# Editing a minibinder against a Lachnospiraceae HEPN domain-containing protein

The target is a HEPN domain-containing protein from Lachnospiraceae.

Target sequence: MCDIRFFKSAYHCYDVAANLLKLYEQDELYLNDVAYNLQQCIEKTLKAFLEYRGVTVLQTHSIRKLISMSKNNGSVIIITDWIIQNQYEIETWEADTRYNFDISLELGRIRQGLEEVKSFLDINHMSDKLNPELTEEMKEKLRTKMPKNLVIHDNFEWNCYYSIFKKQLYL

Starting binder: SLYEETKEDGKVLEKKIKEVGDEDLLKEFRKKRKEFLEGGEEGLIDFLAYIMMMLQIVLKKEEEQAAAQ

In silico complex, binder last:
């Protein structure tokens, strides 16, 4: 069983991207940081679902390779059409932009990317909103019955774990 | 309701276990599911935890069978 906290790390990248854009949308240098964090969110999400399937994923930043691995290894991830269609561009967002001030990312493109990554996270139920079917009382009782090495810390982790269970059951 | 969903989830998982063809696992699961159905909502959390863990066992067996083909 993988460490469900990998999903939280991916969501954190999205949260960083969203906050940076709010504060600095008029600063072209910060748009590069936003794009980087969007790429990291997608990469980490793909990796988290693969590792949940028991696929050890080491040291690749290739979105294309991770998508291929997800399809070939029965990952329950839902990969949106926007990610598939834009996978090459998304890979370029990982580039070190601190030394290349000629890279210009347009605000409109980055805003679209933020919305599309949010949709990707939402369709995969990566949200800290409470799952109405799994109450706090139920989560506490379940915590005592889970394997000792499975520690679920908050509503985000419970939502991810329960959602994956339901997806896997009905595949 | 979570109770009604878990009842349906148990039914679907039993079908997956039957398709795997592990007679001992199926016998164990049917006993646990029967206990849940007879015990009502008091057994919901125990059974839910059980099927969440059992699904991982079943998925691993499905992978092993696919690799053997």
């Amino acid at each position: 069983m993988c460490d469900i906290r990998f999903f939280k790390s991916a969501y954190h990248c999205y949260d960083v991207a969203a906050n940076l854009l709010k504060l600095y949308e008029q600063d072209e240098l910060y748009l590069n940081d936003v794009a980087y964090n969007l790429q990291q969110c997608i990469e980490k999400t793909l990796k988290a679902f693969l590792e949940y399937r028991g696929v050890t994923v080491l040291q690749t930043h290739s979105i294309r390779k991770l998508i291929s691995m997800s399809k070939n290894n029965g990952s329950v991830i839902i990969i949106t059409d926007w990610i598939i269609q834009n996978q090459y561009e998304i890979e370029t967002w990982e580039a070190d932009t601190r030394y290349n001030f000629d890279i210009s990312l347009e605000l409109g493109r980055i805003r679209q990317g933020l919305e599309e990554v949010k949709s990707f996270l939402d369709i995969n139920h990566m949200s800290d909103k409470l799952n109405p079917e799994l109450t706090e009382e139920m989560k506490e009782k379940l915590r005592t019955k889970m394997p000792k090495n499975l520690v679920i810390h908050d509503n985000f982790e419970w939502n991810c774990y329960y959602s994956i269970f339901k997806k896997q059951l009905y595949l | 309701s979570l109770y009604e969903e878990t009842k349906e989830d148990g039914k679907v998982l039993e079908k997956k276990i039957k398709e795997v063809g592990d007679e001992d696992l199926l016998k164990e699961f049917r006993k646990k599911r029967k206990e849940f159905l007879e015990g009502g909502e008091e057994g919901l959390i125990d059974f839910l935890a059980y099927i969440m863990m059992m699904l991982q066992i079943v998925l691993k067996k499905e992978e092993e069978q696919a690799a053997a083909q």

Nothing here is measured in a lab: every structure and the effect of every edit are computed predictions.

## L59→M

Q: Binder L59, in helix 3, rests against target Q168. What happens with methionine there?

A: The edit is predicted to be tolerated, and the starting design remains the baseline. M59 keeps the Q168 contact and also reaches target R53, while binder E42 gains a salt bridge to target K145. The additions bring no net benefit.

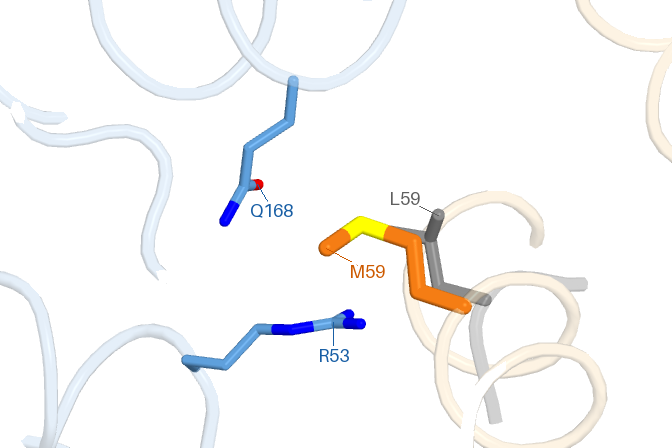
L59→M near target R53 and Q168, with the old side chain gray, the new one orange and target residues blue. In every panel, a dashed line is a polar contact in that particular model; the description keeps to bonds found in a majority of the models.

## E5→R

Q: Binder E5, in helix 1, forms a salt bridge with target K166. What does reversing its charge do?

A: The prediction is essentially unchanged, so the baseline stays. R5 pairs with target E133 instead, and one salt bridge may simply replace the other.

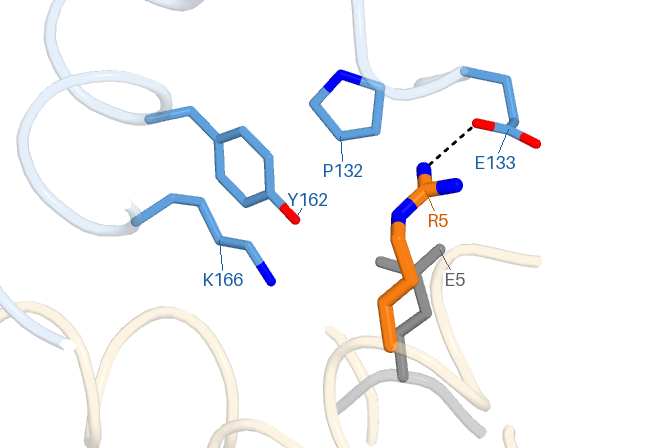
E5→R with target P132, E133, Y162 and K166.

## E8→M

Q: Binder E8, in helix 1, only grazes target Y170. How does methionine fare?

A: It is predicted to be severely damaging and is dropped. The design has no reliable placement on the target, a result that the faint original contact does not explain.

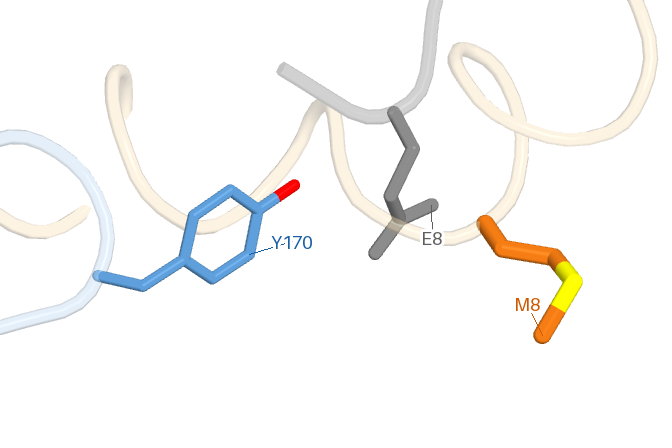
E8→M overlaid on the baseline pose, beside target Y170.

## L48→V

Q: Binder L48, in helix 3, sits against target L142. What follows from shortening it to valine?

A: Valine is predicted to be tolerated, without displacing the baseline. V48 only brushes target L142 and W158, which suggests that close packing here is not essential.

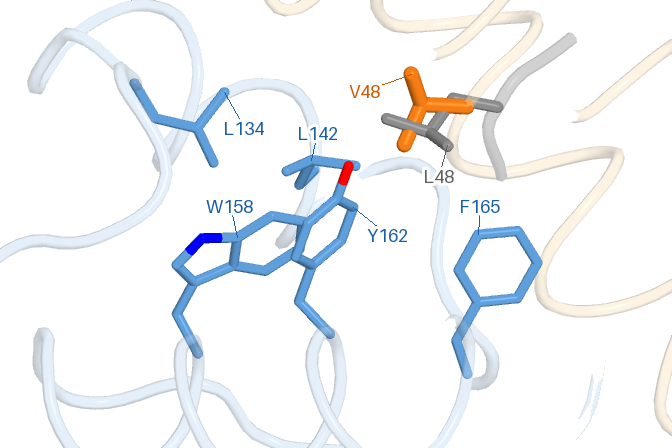
L48→V among target L134, L142, W158, Y162 and F165.

## L44→A and M53→P

Q: In binder helix 3, L44 lightly touches target M138 and M53 lies against target P147. What do alanine and proline do together?

A: The pair is predicted to be advantageous and becomes the baseline. A44 has no lasting target contact, P53 meets both M146 and P147, and binder L48 gains target Y162. Proline usually strains a helix, but its compact ring may suit this nonpolar target loop. Neither edit can be credited separately.

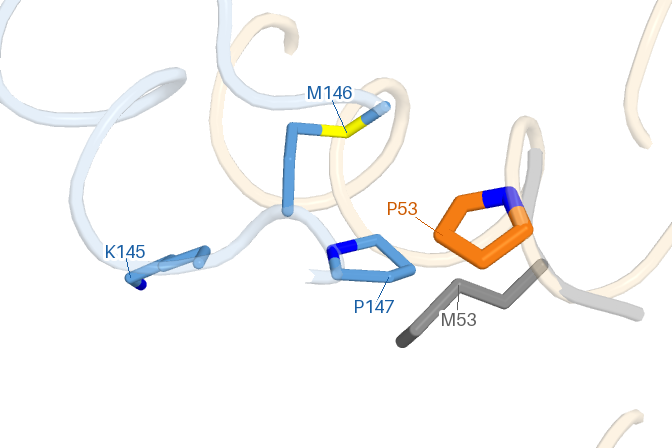
M53→P beside target K145, M146 and P147.

## M52→I

Q: Binder M52, in helix 3, nestles among target M146, W158, Y161 and F165. How does isoleucine compare?

A: This design drops back: the edit is predicted to be damaging and is not kept. I52 retains M146 and F165 but loses W158 and Y161. Binder L2, D9 and P53 also lose contacts. Methionine's long, flexible chain probably reaches aromatic rings that a shorter, branched one cannot.

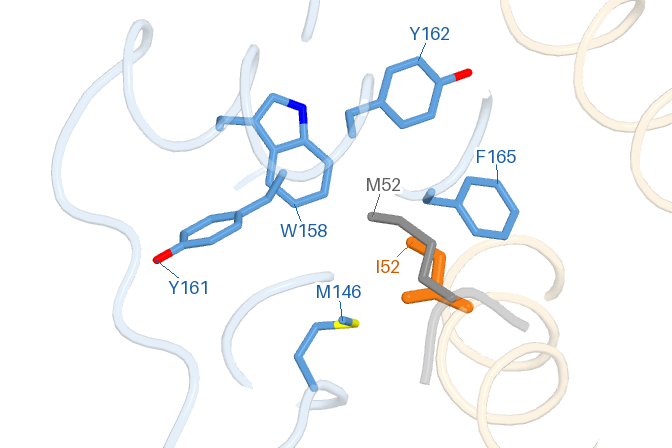
M52→I with target M146, W158, Y161, Y162 and F165.

## D9→W and D46→W

Q: Binder D9, in helix 1, touches target F165 and L169, forms a salt bridge with K166 and hydrogen-bonds to Y170. Binder D46, in helix 3, pairs with target K141 and K145. What if both become tryptophan?

A: The combination is predicted to be highly damaging, and the baseline stands. No convincing complex emerges. Lost charge pairing and added bulk are both plausible causes, and either edit could be responsible.

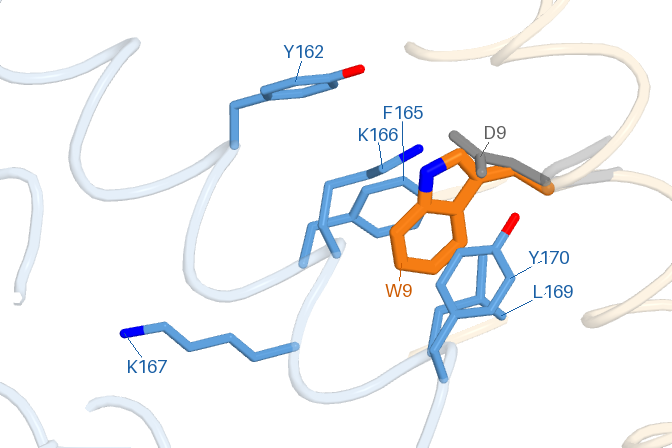
D9→W overlaid on the baseline pose, with target Y162, F165, K166, K167, L169 and Y170.

## V12→L

Q: Binder V12, in helix 1, lies against target L169 and Y170. What is the effect of leucine?

A: Leucine is predicted to be damaging, so valine stays. L12 touches the same two residues, leaving the contacts no help in explaining the loss. The larger side chain may fit less comfortably.

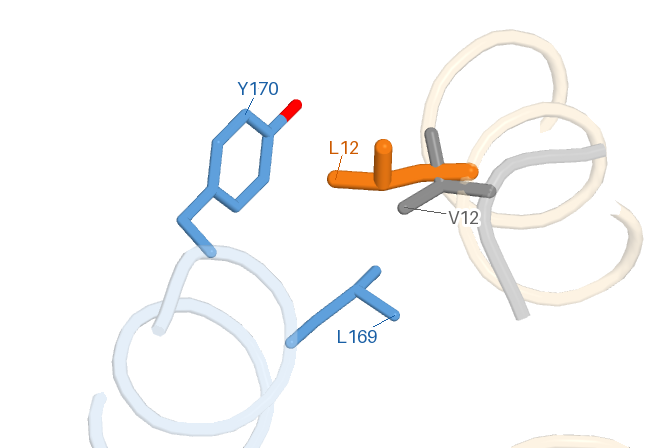
V12→L against target L169 and Y170.

## I51→E

Q: Binder I51, in helix 3, leans on target F165. What happens with glutamate in its place?

A: The edit is predicted to be advantageous and joins the baseline. E51 still touches F165, presumably through its nonpolar stem. Elsewhere, binder L2 moves from target Y162 to M138, and binder I45 gains target K145. Binder E5 loses a hydrogen bond to Y162 and nears the like-charged target E133, while binder D9 loses F165. These mixed shifts offer no clear reason for the gain.

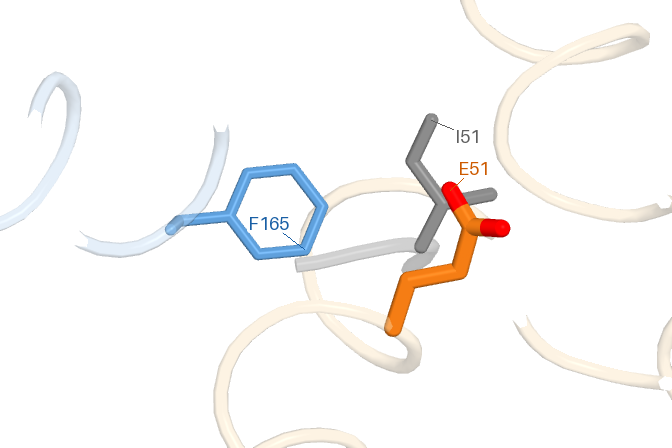
I51→E next to target F165.

## E63→A

Q: Binder E63, in helix 3, forms a salt bridge with target R53 and touches G54 and V55. What does trimming it to alanine do?

A: Alanine is predicted to be advantageous, and this design is the new baseline. A63 touches only G54, but binder Q56 now lies against target Y161, and both its side of the helix and the backbone of binder M52 gain hydrogen bonds to that tyrosine. A smaller residue may let the helix settle more favorably, outweighing the lost salt bridge.

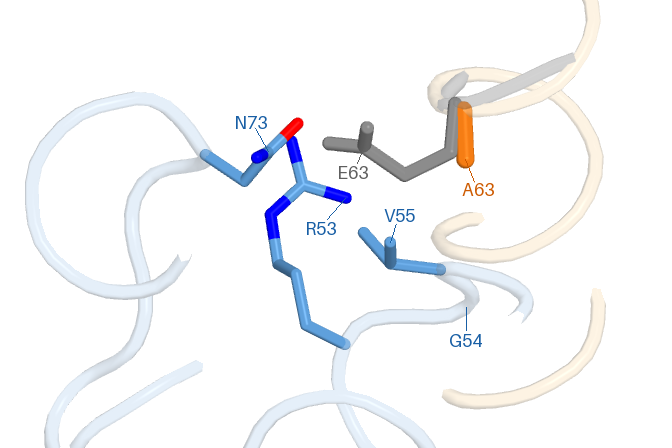
E63→A near target R53, G54, V55 and N73.

## L2→D and A49→S

Q: Binder L2, in helix 1, contacts target M138, and binder A49, in helix 3, contacts target K145 and M146. How do aspartate and serine fare together?

A: They are predicted to be very damaging and are discarded. The binder's position becomes uncertain. Both edits put polar groups against largely nonpolar surfaces, a possible cause, though their effects cannot be separated.

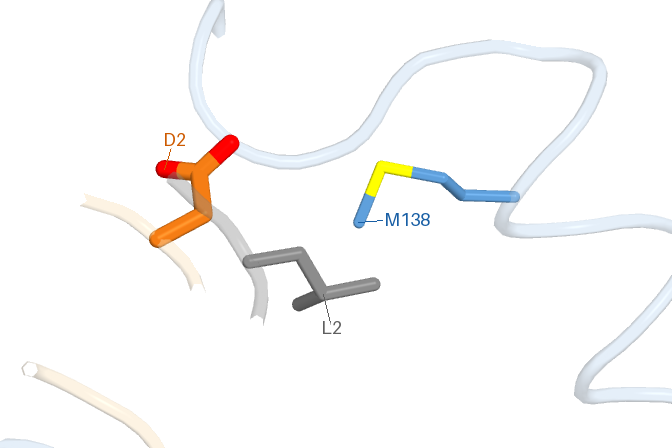
L2→D overlaid on the baseline pose, beside target M138.

## A49→L

Q: Binder A49 sits against target K145 and M146. What comes of enlarging it to leucine?

A: The prediction is for a damaging effect, and alanine stays. L49 adds target L142, but binder M52 and P53 both lose target M146, and M52 loses its backbone hydrogen bond to Y161. The extra bulk probably props the helix away from the target.

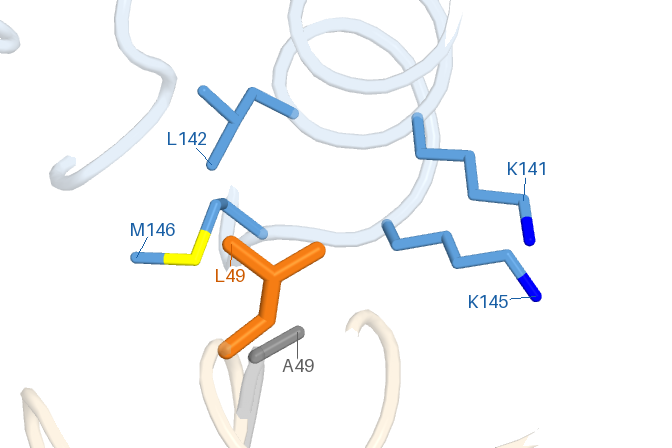
A49→L with target K141, L142, K145 and M146.

## L55→W

Q: Binder L55, in helix 3, fits against target F165, Q168 and L169. What does tryptophan do here?

A: It is predicted to be severely damaging, so the baseline is retained. No dependable binding arrangement appears, perhaps because the broad double ring is too large for a site that leucine already fills.

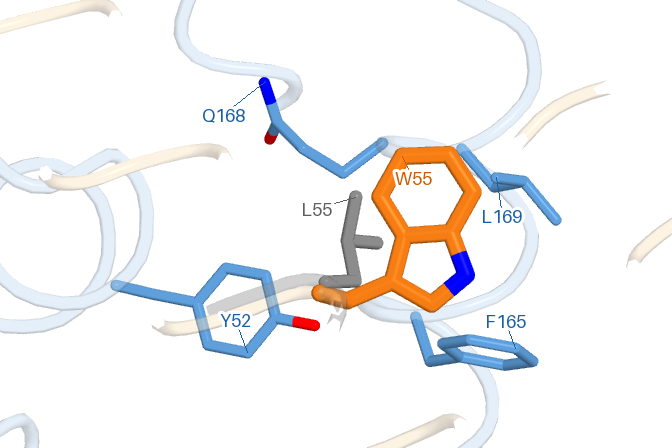
L55→W overlaid on the baseline pose, with target Y52, F165, Q168 and L169.

## E38→A and E51→L

Q: Binder E38, in helix 2, has no persistent target contact, while binder E51 touches target F165. What happens with alanine and leucine, respectively?

A: The pair is predicted to be tolerated, with no gain, and is not carried forward. A38 stays clear of the target, L51 keeps F165, and binder E8 gains contact with target Y170. Unless the two edits offset each other, the earlier benefit at position 51 does not depend on negative charge.

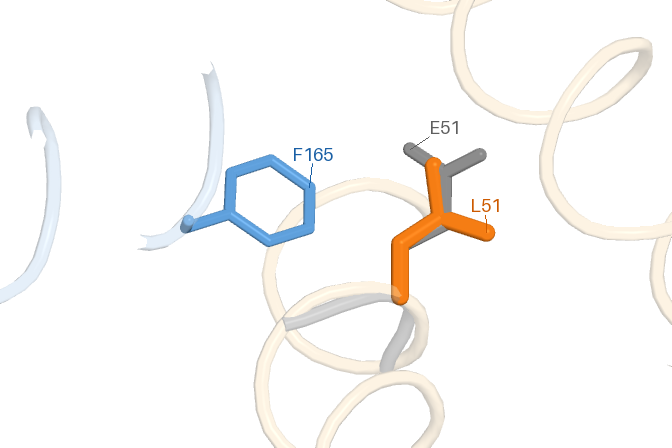
E51→L next to target F165.

## D46→R

Q: Binder D46 lies against target K145 and forms a salt bridge with it. What is the effect of arginine?

A: The reversal is predicted to be neutral, leaving the baseline as it is. R46 still touches K145 without the salt bridge, so that charge pair appears dispensable.

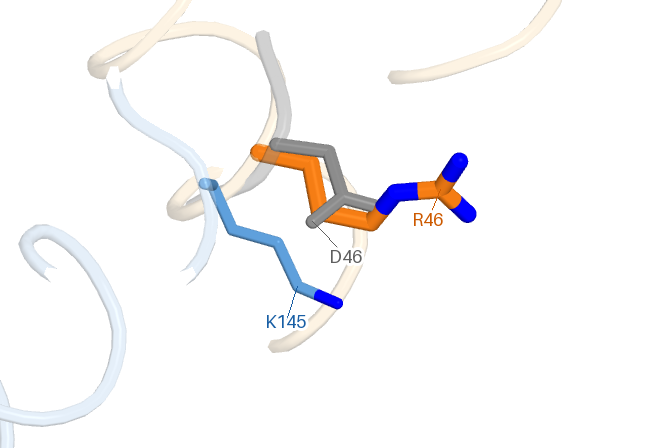
D46→R beside target K145.

## E5→M

Q: Binder E5 pairs with target K166. How does uncharged methionine compare?

A: Methionine is predicted to be tolerated, and the baseline keeps E5. M5 makes only glancing contact with target E133, Y162 and K166. Together with the arginine result, this suggests that position 5 needs no particular charge.

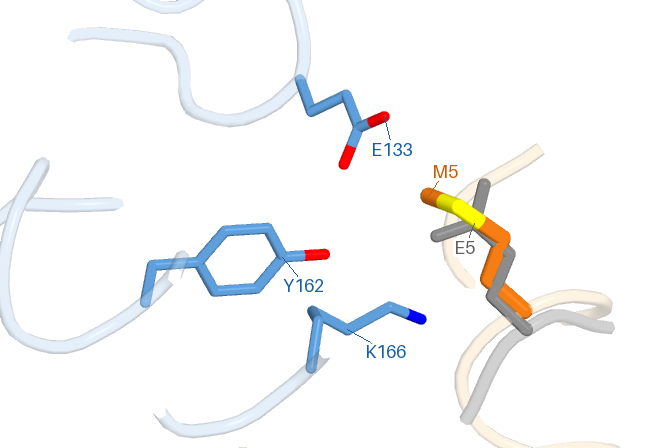
E5→M with target E133, Y162 and K166.

## V12→F and D46→A

Q: Binder V12 touches target L169 and Y170, and binder D46 pairs with target K145. What do phenylalanine and alanine do together?

A: This design is predicted to suffer heavy damage and is set aside. The binder adopts a different pose, in which neither new residue holds a target contact. Bulk at 12 is the likelier cause, given the leucine result and the dispensable salt bridge at 46, but neither edit is isolated.

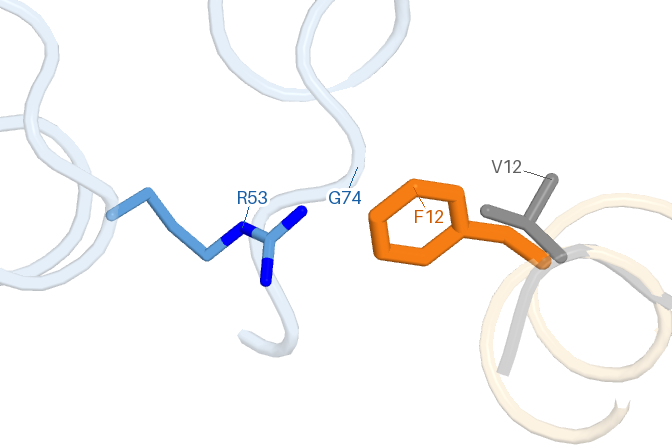
V12→F, with the baseline binder overlaid on the new pose, near target R53 and G74.

## A49→K

Q: Binder A49 contacts target K145 and M146. What happens with lysine?

A: Lysine is predicted to be damaging and is not adopted. K49 hydrogen-bonds to the backbone of target K141 and T144, touches N149 and makes a backbone-to-backbone hydrogen bond with L150. Binder E42 also gains a hydrogen bond to K141. Yet, as with leucine, binder M52 and P53 lose target M146, and the M52 bond to Y161 disappears. A large residue here seems to cost its neighbors more than it adds.

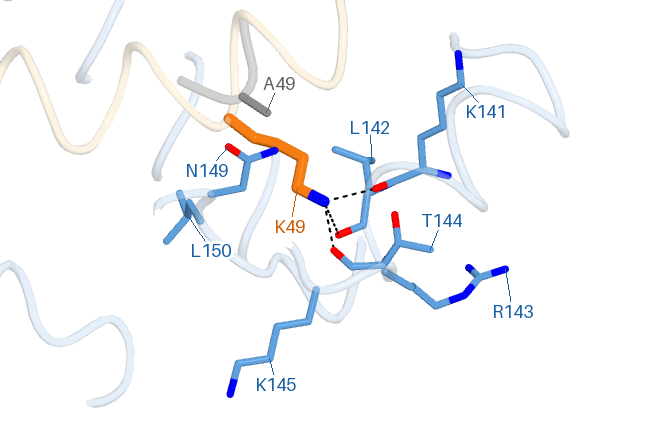
A49→K with target K141, L142, R143, T144, K145, N149 and L150.

## The final design

The best design carries L44→A, I51→E, M53→P and E63→A. Its modelled interface is confident and is predicted to be far better than the starting one.

Final binder: SLYEETKEDGKVLEKKIKEVGDEDLLKEFRKKRKEFLEGGEEGAIDFLAYEMPMLQIVLKKEAEQAAAQ

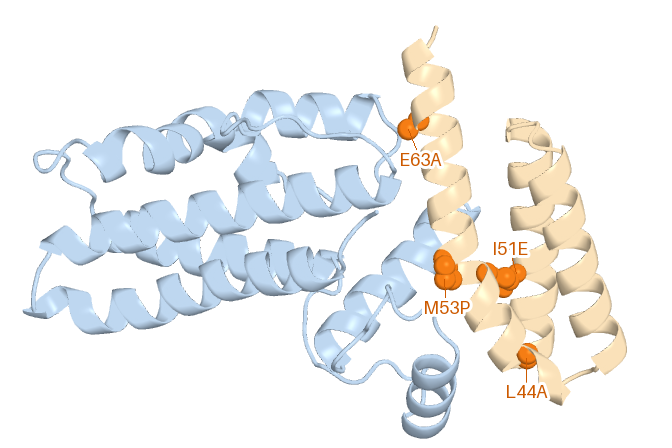
The final complex, with the target pale blue, the binder pale orange and the side chains that differ from the start as orange spheres.

## What this target wants from a binder

The predictions favor closely fitted nonpolar side chains on binder helices 1 and 3, facing the target's L142, M146, Y161, F165, L169 and Y170. In helix 3, they favor small alanine at 49, flexible methionine at 52 and leucine at 55. In helix 1, valine is preferred at 12. Binder L2 and D9 are prudent to keep, although each is changed only as part of a pair.

Also favored are proline at binder position 53 together with alanine at 44, alanine at 63, and glutamate over isoleucine at 51, where leucine may serve equally well. Binder positions 5, 46, 48 and 59 allow some variation, and the salt bridges at 5, 46 and 63 appear unnecessary.

The predictions disfavor added bulk at binder positions 12, 49 and 55, isoleucine at 52 and, for unclear reasons, methionine at 8. Extra contacts seem to be worth little when they disturb the fit of binder M52 and P53 against the target.